The target is shikimate kinase from Chloroflexota.

Target sequence: MNTIESRPSAPVNIVLAGFMGTGKSTVGRLVARVLGWAFVDTDEVITERAGYSIVEIFAQDGEAAFRQLEAVVCQELAQQPKHVIATGGGALINLDTRRAFEASGLVIGLRCDLDQIIQRVGHDPGRPLFSAERDRLVRLLDERADLYNSLPHQIDTTHAAPEHITQEIVRLWQHTQSDT

Starting minibinder sequence: MKFRTREERLAWRYRNLREGARTLPDPSHRRAFAAAARMSPDELEDFAETLFGYLRDLDIDLFSRFAKALS

Here is the predicted structure of the unmutated complex.
Amino acid sequence: MNTIESRPSAPVNIVLAGFMGTGKSTVGRLVARVLGWAFVDTDEVITERAGYSIVEIFAQDGEAAFRQLEAVVCQELAQQPKHVIATGGGALINLDTRRAFEASGLVIGLRCDLDQIIQRVGHDPGRPLFSAERDRLVRLLDERADLYNSLPHQIDTTHAAPEHITQEIVRLWQHTQSDT
Amino acid sequence: MKFRTREERLAWRYRNLREGARTLPDPSHRRAFAAAARMSPDELEDFAETLFGYLRDLDIDLFSRFAKALS
Repeated sequence: MNTIESRPSAPVNIVLAGFMGTGKSTVGRLVARVLGWAFVDTDEVITERAGYSIVEIFAQDGEAAFRQLEAVVCQELAQQPKHVIATGGGALINLDTRRAFEASGLVIGLRCDLDQIIQRVGHDPGRPLFSAERDRLVRLLDERADLYNSLPHQIDTTHAAPEHITQEIVRLWQHTQSDT
Repeated sequence: MKFRTREERLAWRYRNLREGARTLPDPSHRRAFAAAARMSPDELEDFAETLFGYLRDLDIDLFSRFAKALS
């Protein structure tokens, strides 16, 4: 018998990870449109599953309950072919979630400079809080740098139009589907 | 449906924000609650409904405290 290849199968979906303001949803929808796939945001699935908003989950059940539900949702979505999955900035801290996504999907970290994130959130009702919380964002980005730098693919979105980022992702996807 | 009127809900929210601004253990959380207490009613209602990714990404503990104070 010829050797059975032990490598994982080619990816069946695309996972976009990154903080809010990195363009996950905009780019994710464009990629899904180009591929003829579904787009899913894990926060929307979490809300649907819980029957409450994210804010209400935290208020009623707390952070631990949110993280448990997030992990379940992400690990189920990791199995779904022909999906572009946008996940929250902290979802990949859960190593089981990260392994599930990497086993079946093309995982791409979207990055954006802090100043660009602030600019993109400009008129958000939470904007007064960013000046009070800037040092926390810097520390959070530093704490997560090792996680994001360890992803097999990263794309800097700071100065690129969503259409350009979309085409880079689609080219990368096509490369993963070659028989070589 | 905790409250009969918008005024009752706002009064409760502002009271919680002012209390947190004085009593929360983390000084940066006290400043954030003080900043939220200075929002107009319309701004606070928008903030309470959209208390999401930006804040959650910035400080999940603060996100949780706002969720409780504004629910």

All structures here are computer models, and all binding effects are predicted by scoring their interfaces rather than measured.

## Candidate 1

Problem: Binder Arg56 forms a salt bridge with target Asp43 and rests against target Phe58 and Phe66. What does p.Arg56Tyr do?

Solution: It brings a large predicted loss, so the starting sequence remains the working design. No reliable binding pose emerges, plausibly because tyrosine lacks the charge that pairs with target Asp43.

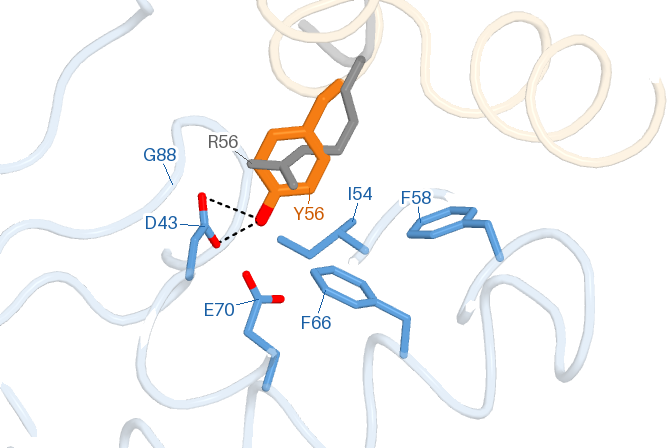
The p.Arg56Tyr site, with the old side chain gray, the new one orange, and target residues including Asp43, Phe58 and Phe66 blue. The close-ups each come from a single predicted structure, whose polar contacts are dashed; the description keeps to bonds found in a majority of the models.

## Candidate 2

Problem: Binder Gly53 grazes target Met20, Asp59 pairs with target Arg136, and Ser64 touches target Phe58. How do p.Gly53Tyr, p.Asp59Gln and p.Ser64Phe fare?

Solution: They fall far behind in the prediction and are dropped. The pose is uncertain, and either added bulk or lost charge could be responsible.

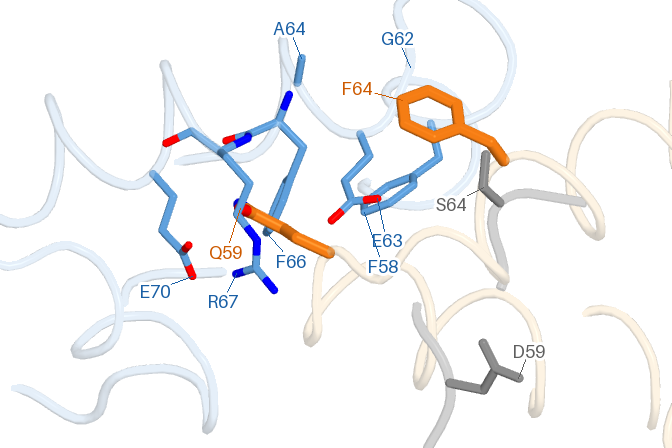
Mutations p.Asp59Gln and p.Ser64Phe overlaid on the earlier pose, with target Phe58 and Glu63.

## Candidate 3

Problem: Binder Leu51 brushes target Val55, while Phe63 lies against target Ile54, Val55 and Phe58. What follows from p.Leu51Gln and p.Phe63Tyr?

Solution: The modelled interaction gets stronger, and both enter the working design. Gln51 meets target Pro125, and Tyr63 retains target Val55 and Phe58. Added polarity may suit these sites, but neither mutation can be credited alone.

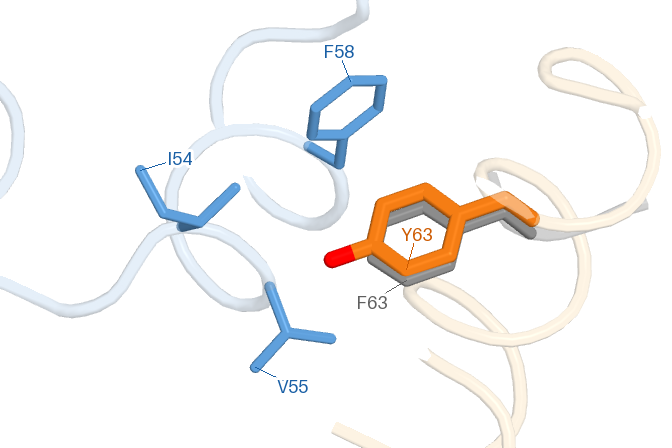
Mutation p.Phe63Tyr beside target Ile54, Val55 and Phe58.

## Candidate 4

Problem: Binder Phe52 contacts target Val55, Leu58 meets target Leu137 and Leu141, and Asp59 pairs with target Arg136. What about p.Phe52Ile, p.Leu58Tyr and p.Asp59Gln?

Solution: This candidate is far inferior by the score and is set aside. It has no dependable pose, perhaps because tyrosine crowds a leucine-sized site while glutamine removes a salt bridge.

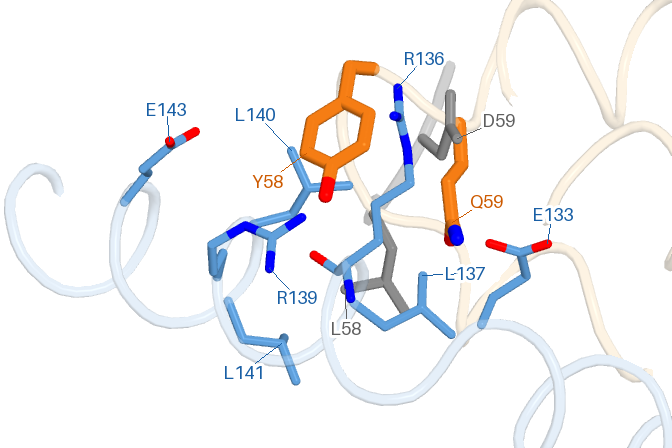
Mutations p.Leu58Tyr and p.Asp59Gln overlaid on the earlier pose, with target Arg136, Leu137 and Leu141.

## Candidate 5

Problem: In binder helix 3, Glu45 has no steady target partner, Gln51 touches target Pro125, and Tyr54 meets target Met20 and Phe130. What do p.Glu45Asp, p.Gln51Ala and p.Tyr54Met do?

Solution: The prediction is essentially unchanged, and none is kept. Ala51 skims target Gly126 and Phe130. Met54 lies against target Met20, Val121 and Phe130, suggesting that a flexible hydrophobic chain can replace the ring.

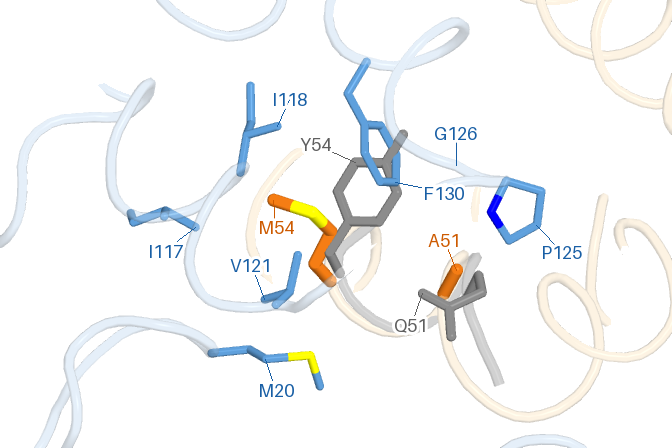
Mutations p.Tyr54Met and p.Gln51Ala with target Met20, Val121, Pro125 and Phe130.

## Candidate 6

Problem: Binder Met39 grazes target Leu129, Ile60 contacts target Phe58 and Glu63, and Tyr63 meets target Val55 and Phe58. How do p.Met39Gln, p.Ile60Thr and p.Tyr63Phe perform?

Solution: A much weaker binder is expected, so the working design stands. With no trustworthy pose, contacts cannot explain the result or single out a mutation.

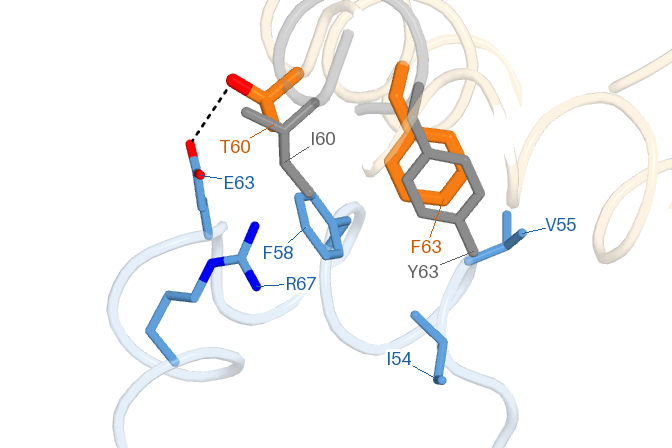
Mutations p.Tyr63Phe and p.Ile60Thr with target Val55, Phe58 and Glu63.

## Candidate 7

Problem: Binder Met1 has no lasting target contact, Arg56 engages target Asp43, Ile54 and Phe58, and Ala67 meets target Val55, Phe58 and Ala59. What comes of p.Met1Asn, p.Arg56Gln and p.Ala67Tyr?

Solution: A large predicted loss rules them out. The binder cannot be placed reliably, possibly because Gln56 lacks a charge and Tyr67 needs too much room.

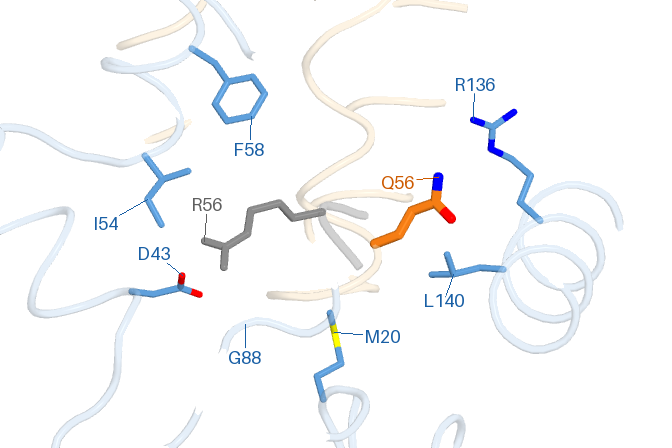
Mutation p.Arg56Gln with target Asp43, Ile54 and Phe58.

## Candidate 8

Problem: Leu58, at the end of binder helix 3, nestles against target Leu137 and Leu141. What is the effect of p.Leu58Lys?

Solution: The modelled interaction gets much weaker, and leucine stays. No convincing pose is found, probably because burying a charge among hydrophobic side chains is costly.

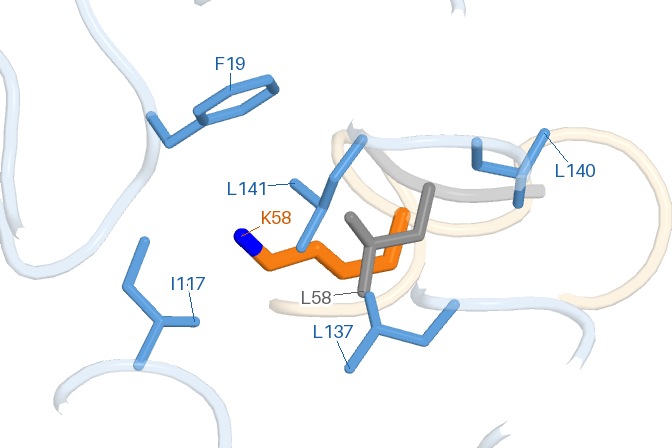
Mutation p.Leu58Lys with target Phe19, Leu137 and Leu141.

## Candidate 9

Problem: Binder Asp46 only brushes Pro125 in a target loop. Does p.Asp46His matter?

Solution: The prediction stays about level, and aspartate remains. His46 just reaches target Asp124, so the position seems peripheral.

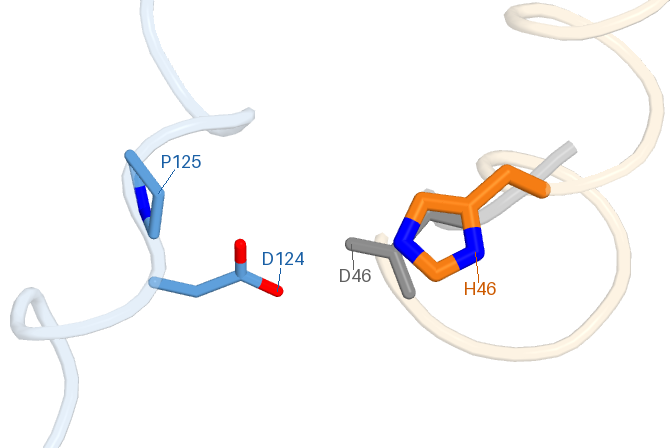
Mutation p.Asp46His beside target Asp124 and Pro125.

## Candidate 10

Problem: Binder Asp26 and Arg31 lightly touch target Arg136 and Glu133, respectively, while Leu58 meets target Leu137 and Leu141. What happens with p.Asp26Gln, p.Arg31Phe and p.Leu58Asp?

Solution: The candidate comes out far behind in the prediction and is discarded. Its pose is unresolved. A charge at position 58 is again a likely cause, though not isolated here.

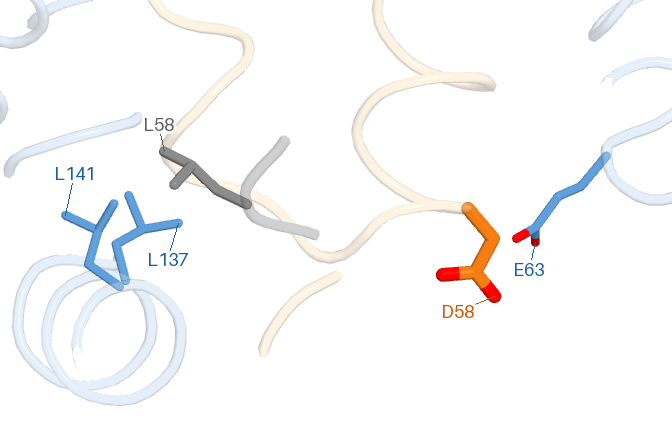
Mutation p.Leu58Asp overlaid on the earlier pose, with target Leu137 and Leu141.

## Candidate 11

Problem: Ser71, the binder's C-terminal residue, skims target Val55 and Ala59. How does p.Ser71Tyr fare?

Solution: It gives a predicted gain and joins the working design. Tyr71 settles against target Val55, probably covering hydrophobic surface that serine leaves exposed.

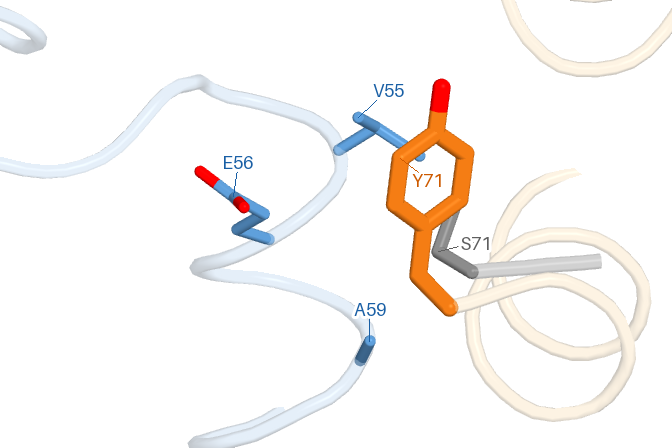
Mutation p.Ser71Tyr with target Val55, Glu56 and Ala59.

## Candidate 12

Problem: Binder Ala36 and Leu62 lack steady target contacts, while Asp59 pairs with target Arg136. What do p.Ala36Asp, p.Asp59Phe and p.Leu62Phe bring?

Solution: They are far inferior by the score and are not kept. No firm pose emerges. Losing the salt bridge may matter, or the other mutations may disturb the binder's fold.

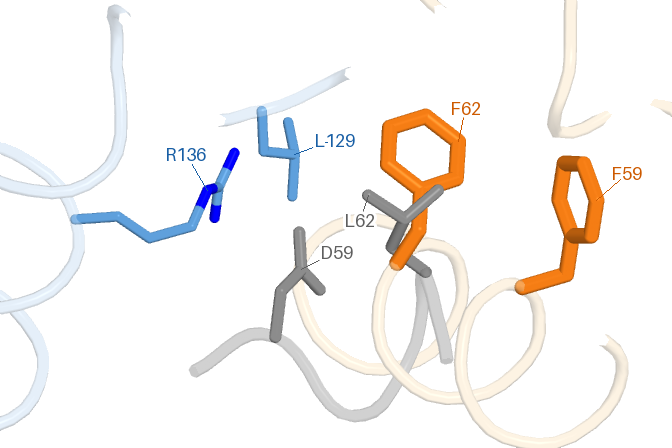
Mutations p.Asp59Phe and p.Leu62Phe overlaid on the earlier pose, with target Leu129 and Arg136.

## Candidate 13

Problem: Ala67 in binder helix 4 sits against target Phe58 and Ala59. What does p.Ala67Leu do?

Solution: The predicted loss is large, and alanine stays. Leu67 reaches target Val55 and Phe58, but the pose shifts: binder Phe52 and Tyr63 lose target Val55, and binder Arg56 loses target Ile54. Leucine seems too large for this spot.

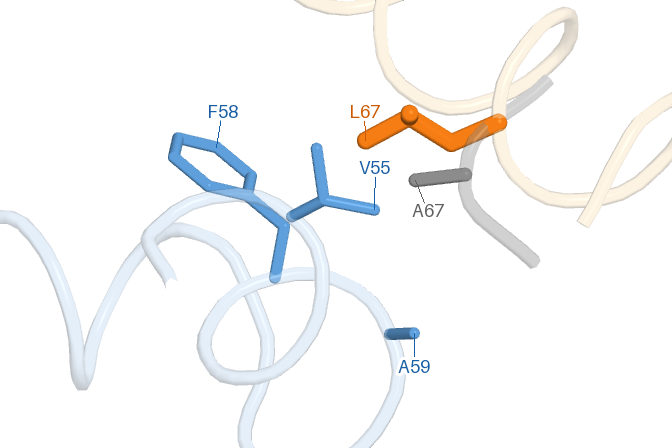
Mutation p.Ala67Leu with target Val55, Phe58 and Ala59.

## Candidate 14

Problem: Binder Glu19 and Thr50 have no regular target partners, while Ile60 contacts target Phe58 and Glu63. What follows from p.Glu19Ser, p.Thr50Ala and p.Ile60Ser?

Solution: The modelled interaction gets far weaker, and all are dropped. Ser60 only grazes target Glu63, and binder Asp57 loses its hydrogen bond to the backbone of target Met20. Serine may be too small to cover target Phe58, though its effect is not isolated.

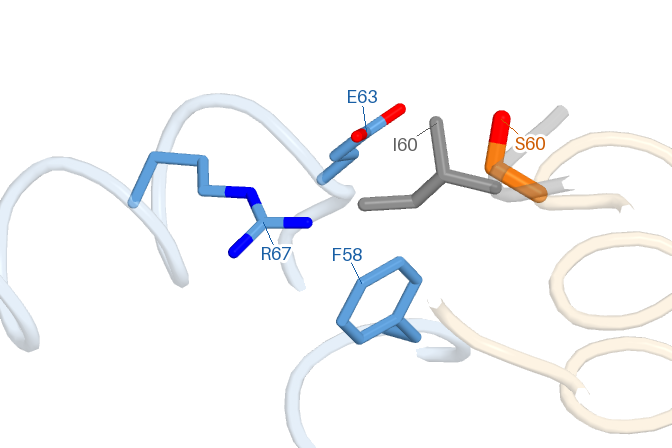
Mutation p.Ile60Ser with target Phe58, Glu63 and Arg67.

## Candidate 15

Problem: Binder Leu58 rests on target Leu137, and Lys68 on target Ala59. How do p.Leu58Ser and p.Lys68Arg perform?

Solution: The candidate is expected to be a much weaker binder and is set aside. Ser58 touches target Arg136 and Leu137, and Arg68 hydrogen-bonds to the backbone of target Ala59. These contacts probably cannot replace leucine's hydrophobic bulk.

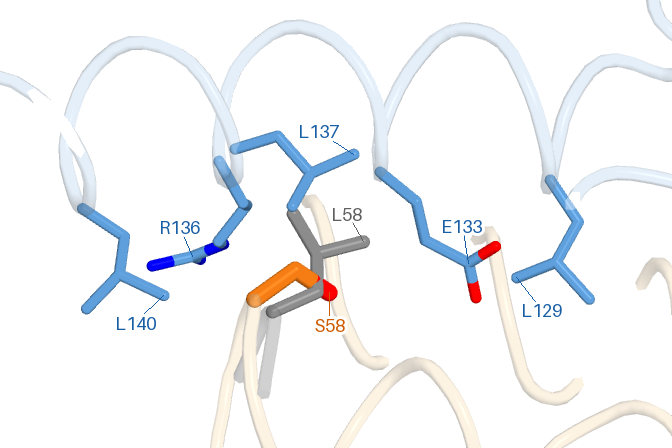
Mutation p.Leu58Ser with target Arg136, Leu137 and Leu140.

## Candidate 16

Problem: Binder Asp46 now has no steady target contact, Phe52 meets target Val55, and Ile60 contacts target Phe58 and Glu63. What about p.Asp46Tyr, p.Phe52Leu and p.Ile60Thr?

Solution: They come out ahead in the prediction and all enter the working design. Tyr46 and Leu52 touch the target only lightly, while Thr60 keeps both of isoleucine's partners, perhaps because it is similarly branched. Binder His29 gains a hydrogen bond to target Arg136, and binder Met39 reaches target Pro125, though other contacts are lost. No single mutation clearly explains the gain.

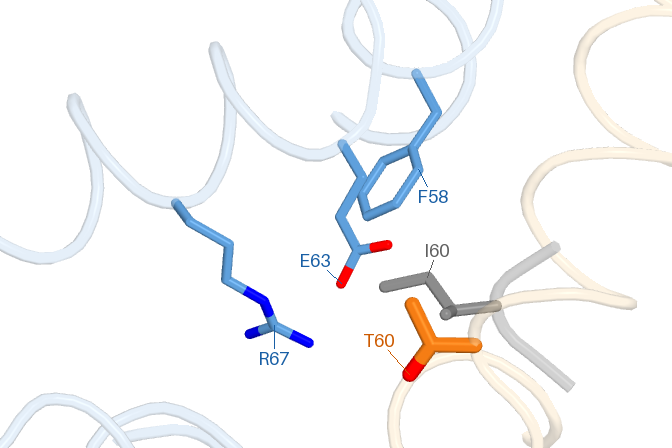
Mutation p.Ile60Thr with target Phe58, Glu63 and Arg67.

## Candidate 17

Problem: Binder Asp59 pairs with target Arg136, touches target Leu140 and lies near the like-charged target Glu133, while Ser64 brushes target Phe58. What do p.Asp59Glu and p.Ser64Phe do?

Solution: They give a predicted loss and are not kept. Phe64 lies against target Phe58, while Glu59 trades the salt bridge for hydrogen bonds to the backbone of target Ser131 and Ala132. Binder His29 also loses target Arg136. Side-chain length may therefore matter alongside charge at position 59.

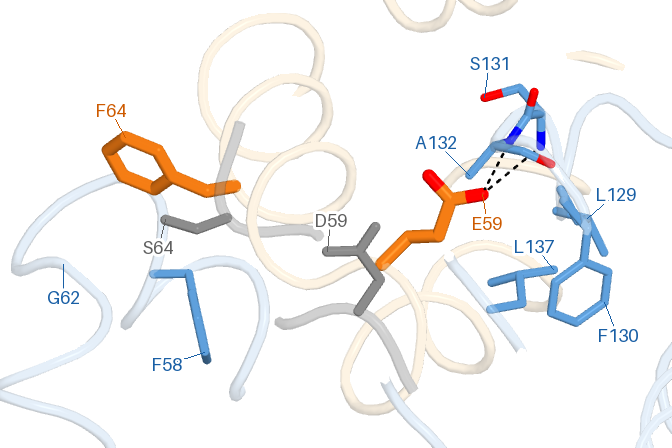
Mutations p.Asp59Glu and p.Ser64Phe with target Phe58, Ser131 and Ala132.

## Candidate 18

Problem: Binder Ala67 still sits against target Phe58 and Ala59. What is the effect of p.Ala67Ile?

Solution: It is far inferior by the score, and alanine remains. Ile67 adds target Val55, but binder Arg56, Asp57 and Tyr63 each lose an interaction with the target. As with leucine, extra bulk probably disturbs the fit elsewhere.

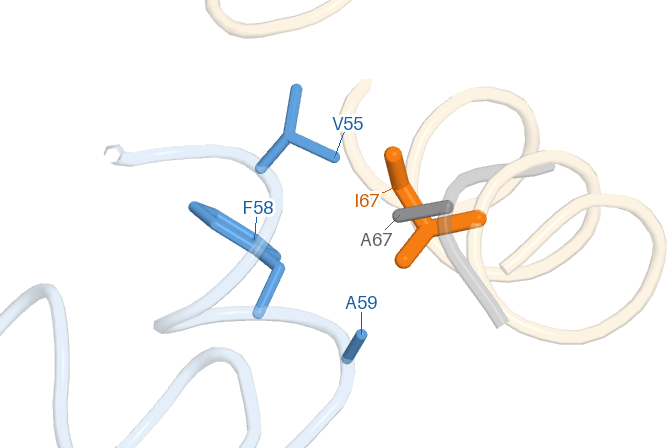
Mutation p.Ala67Ile with target Val55, Phe58 and Ala59.

## What the predictions favor

Candidate 16 is the best overall and is expected to be a far stronger binder than the start. It carries p.Asp46Tyr, p.Leu51Gln, p.Phe52Leu, p.Ile60Thr, p.Phe63Tyr and p.Ser71Tyr.

Final sequence: MKFRTREERLAWRYRNLREGARTLPDPSHRRAFAAAARMSPDELEYFAETQLGYLRDLDTDLYSRFAKALY

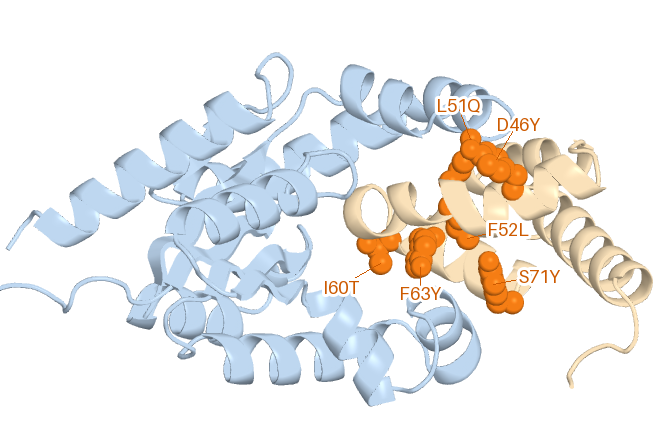
The final complex, with the target pale blue, the binder pale orange and side chains that differ from the start as orange spheres.

The predictions favor a core around the end of binder helix 3. Arg56 supplies a positive charge for target Asp43, Leu58 fits against the hydrophobic target residues Phe19, Leu114 and Leu141, and the short acids Asp57 and Asp59 pair with target Arg67 and Arg136, respectively. Position 57 is never varied, however, and position 59 never alone. Binder Tyr54 covers target Met20, Val121 and Phe130, and binder Gln51 hydrogen-bonds to nearby target backbone, although a candidate with Met54 and Ala51 fares about as well.

Against target Val55, Phe58 and Ala59, the predictions favor a branched side chain at binder position 60, an aromatic ring at 63, a small alanine at 67 and tyrosine at 71. They argue against replacing Arg56 or Asp59, putting charged or polar residues at 58, shrinking position 60 to serine, or adding bulk at 67.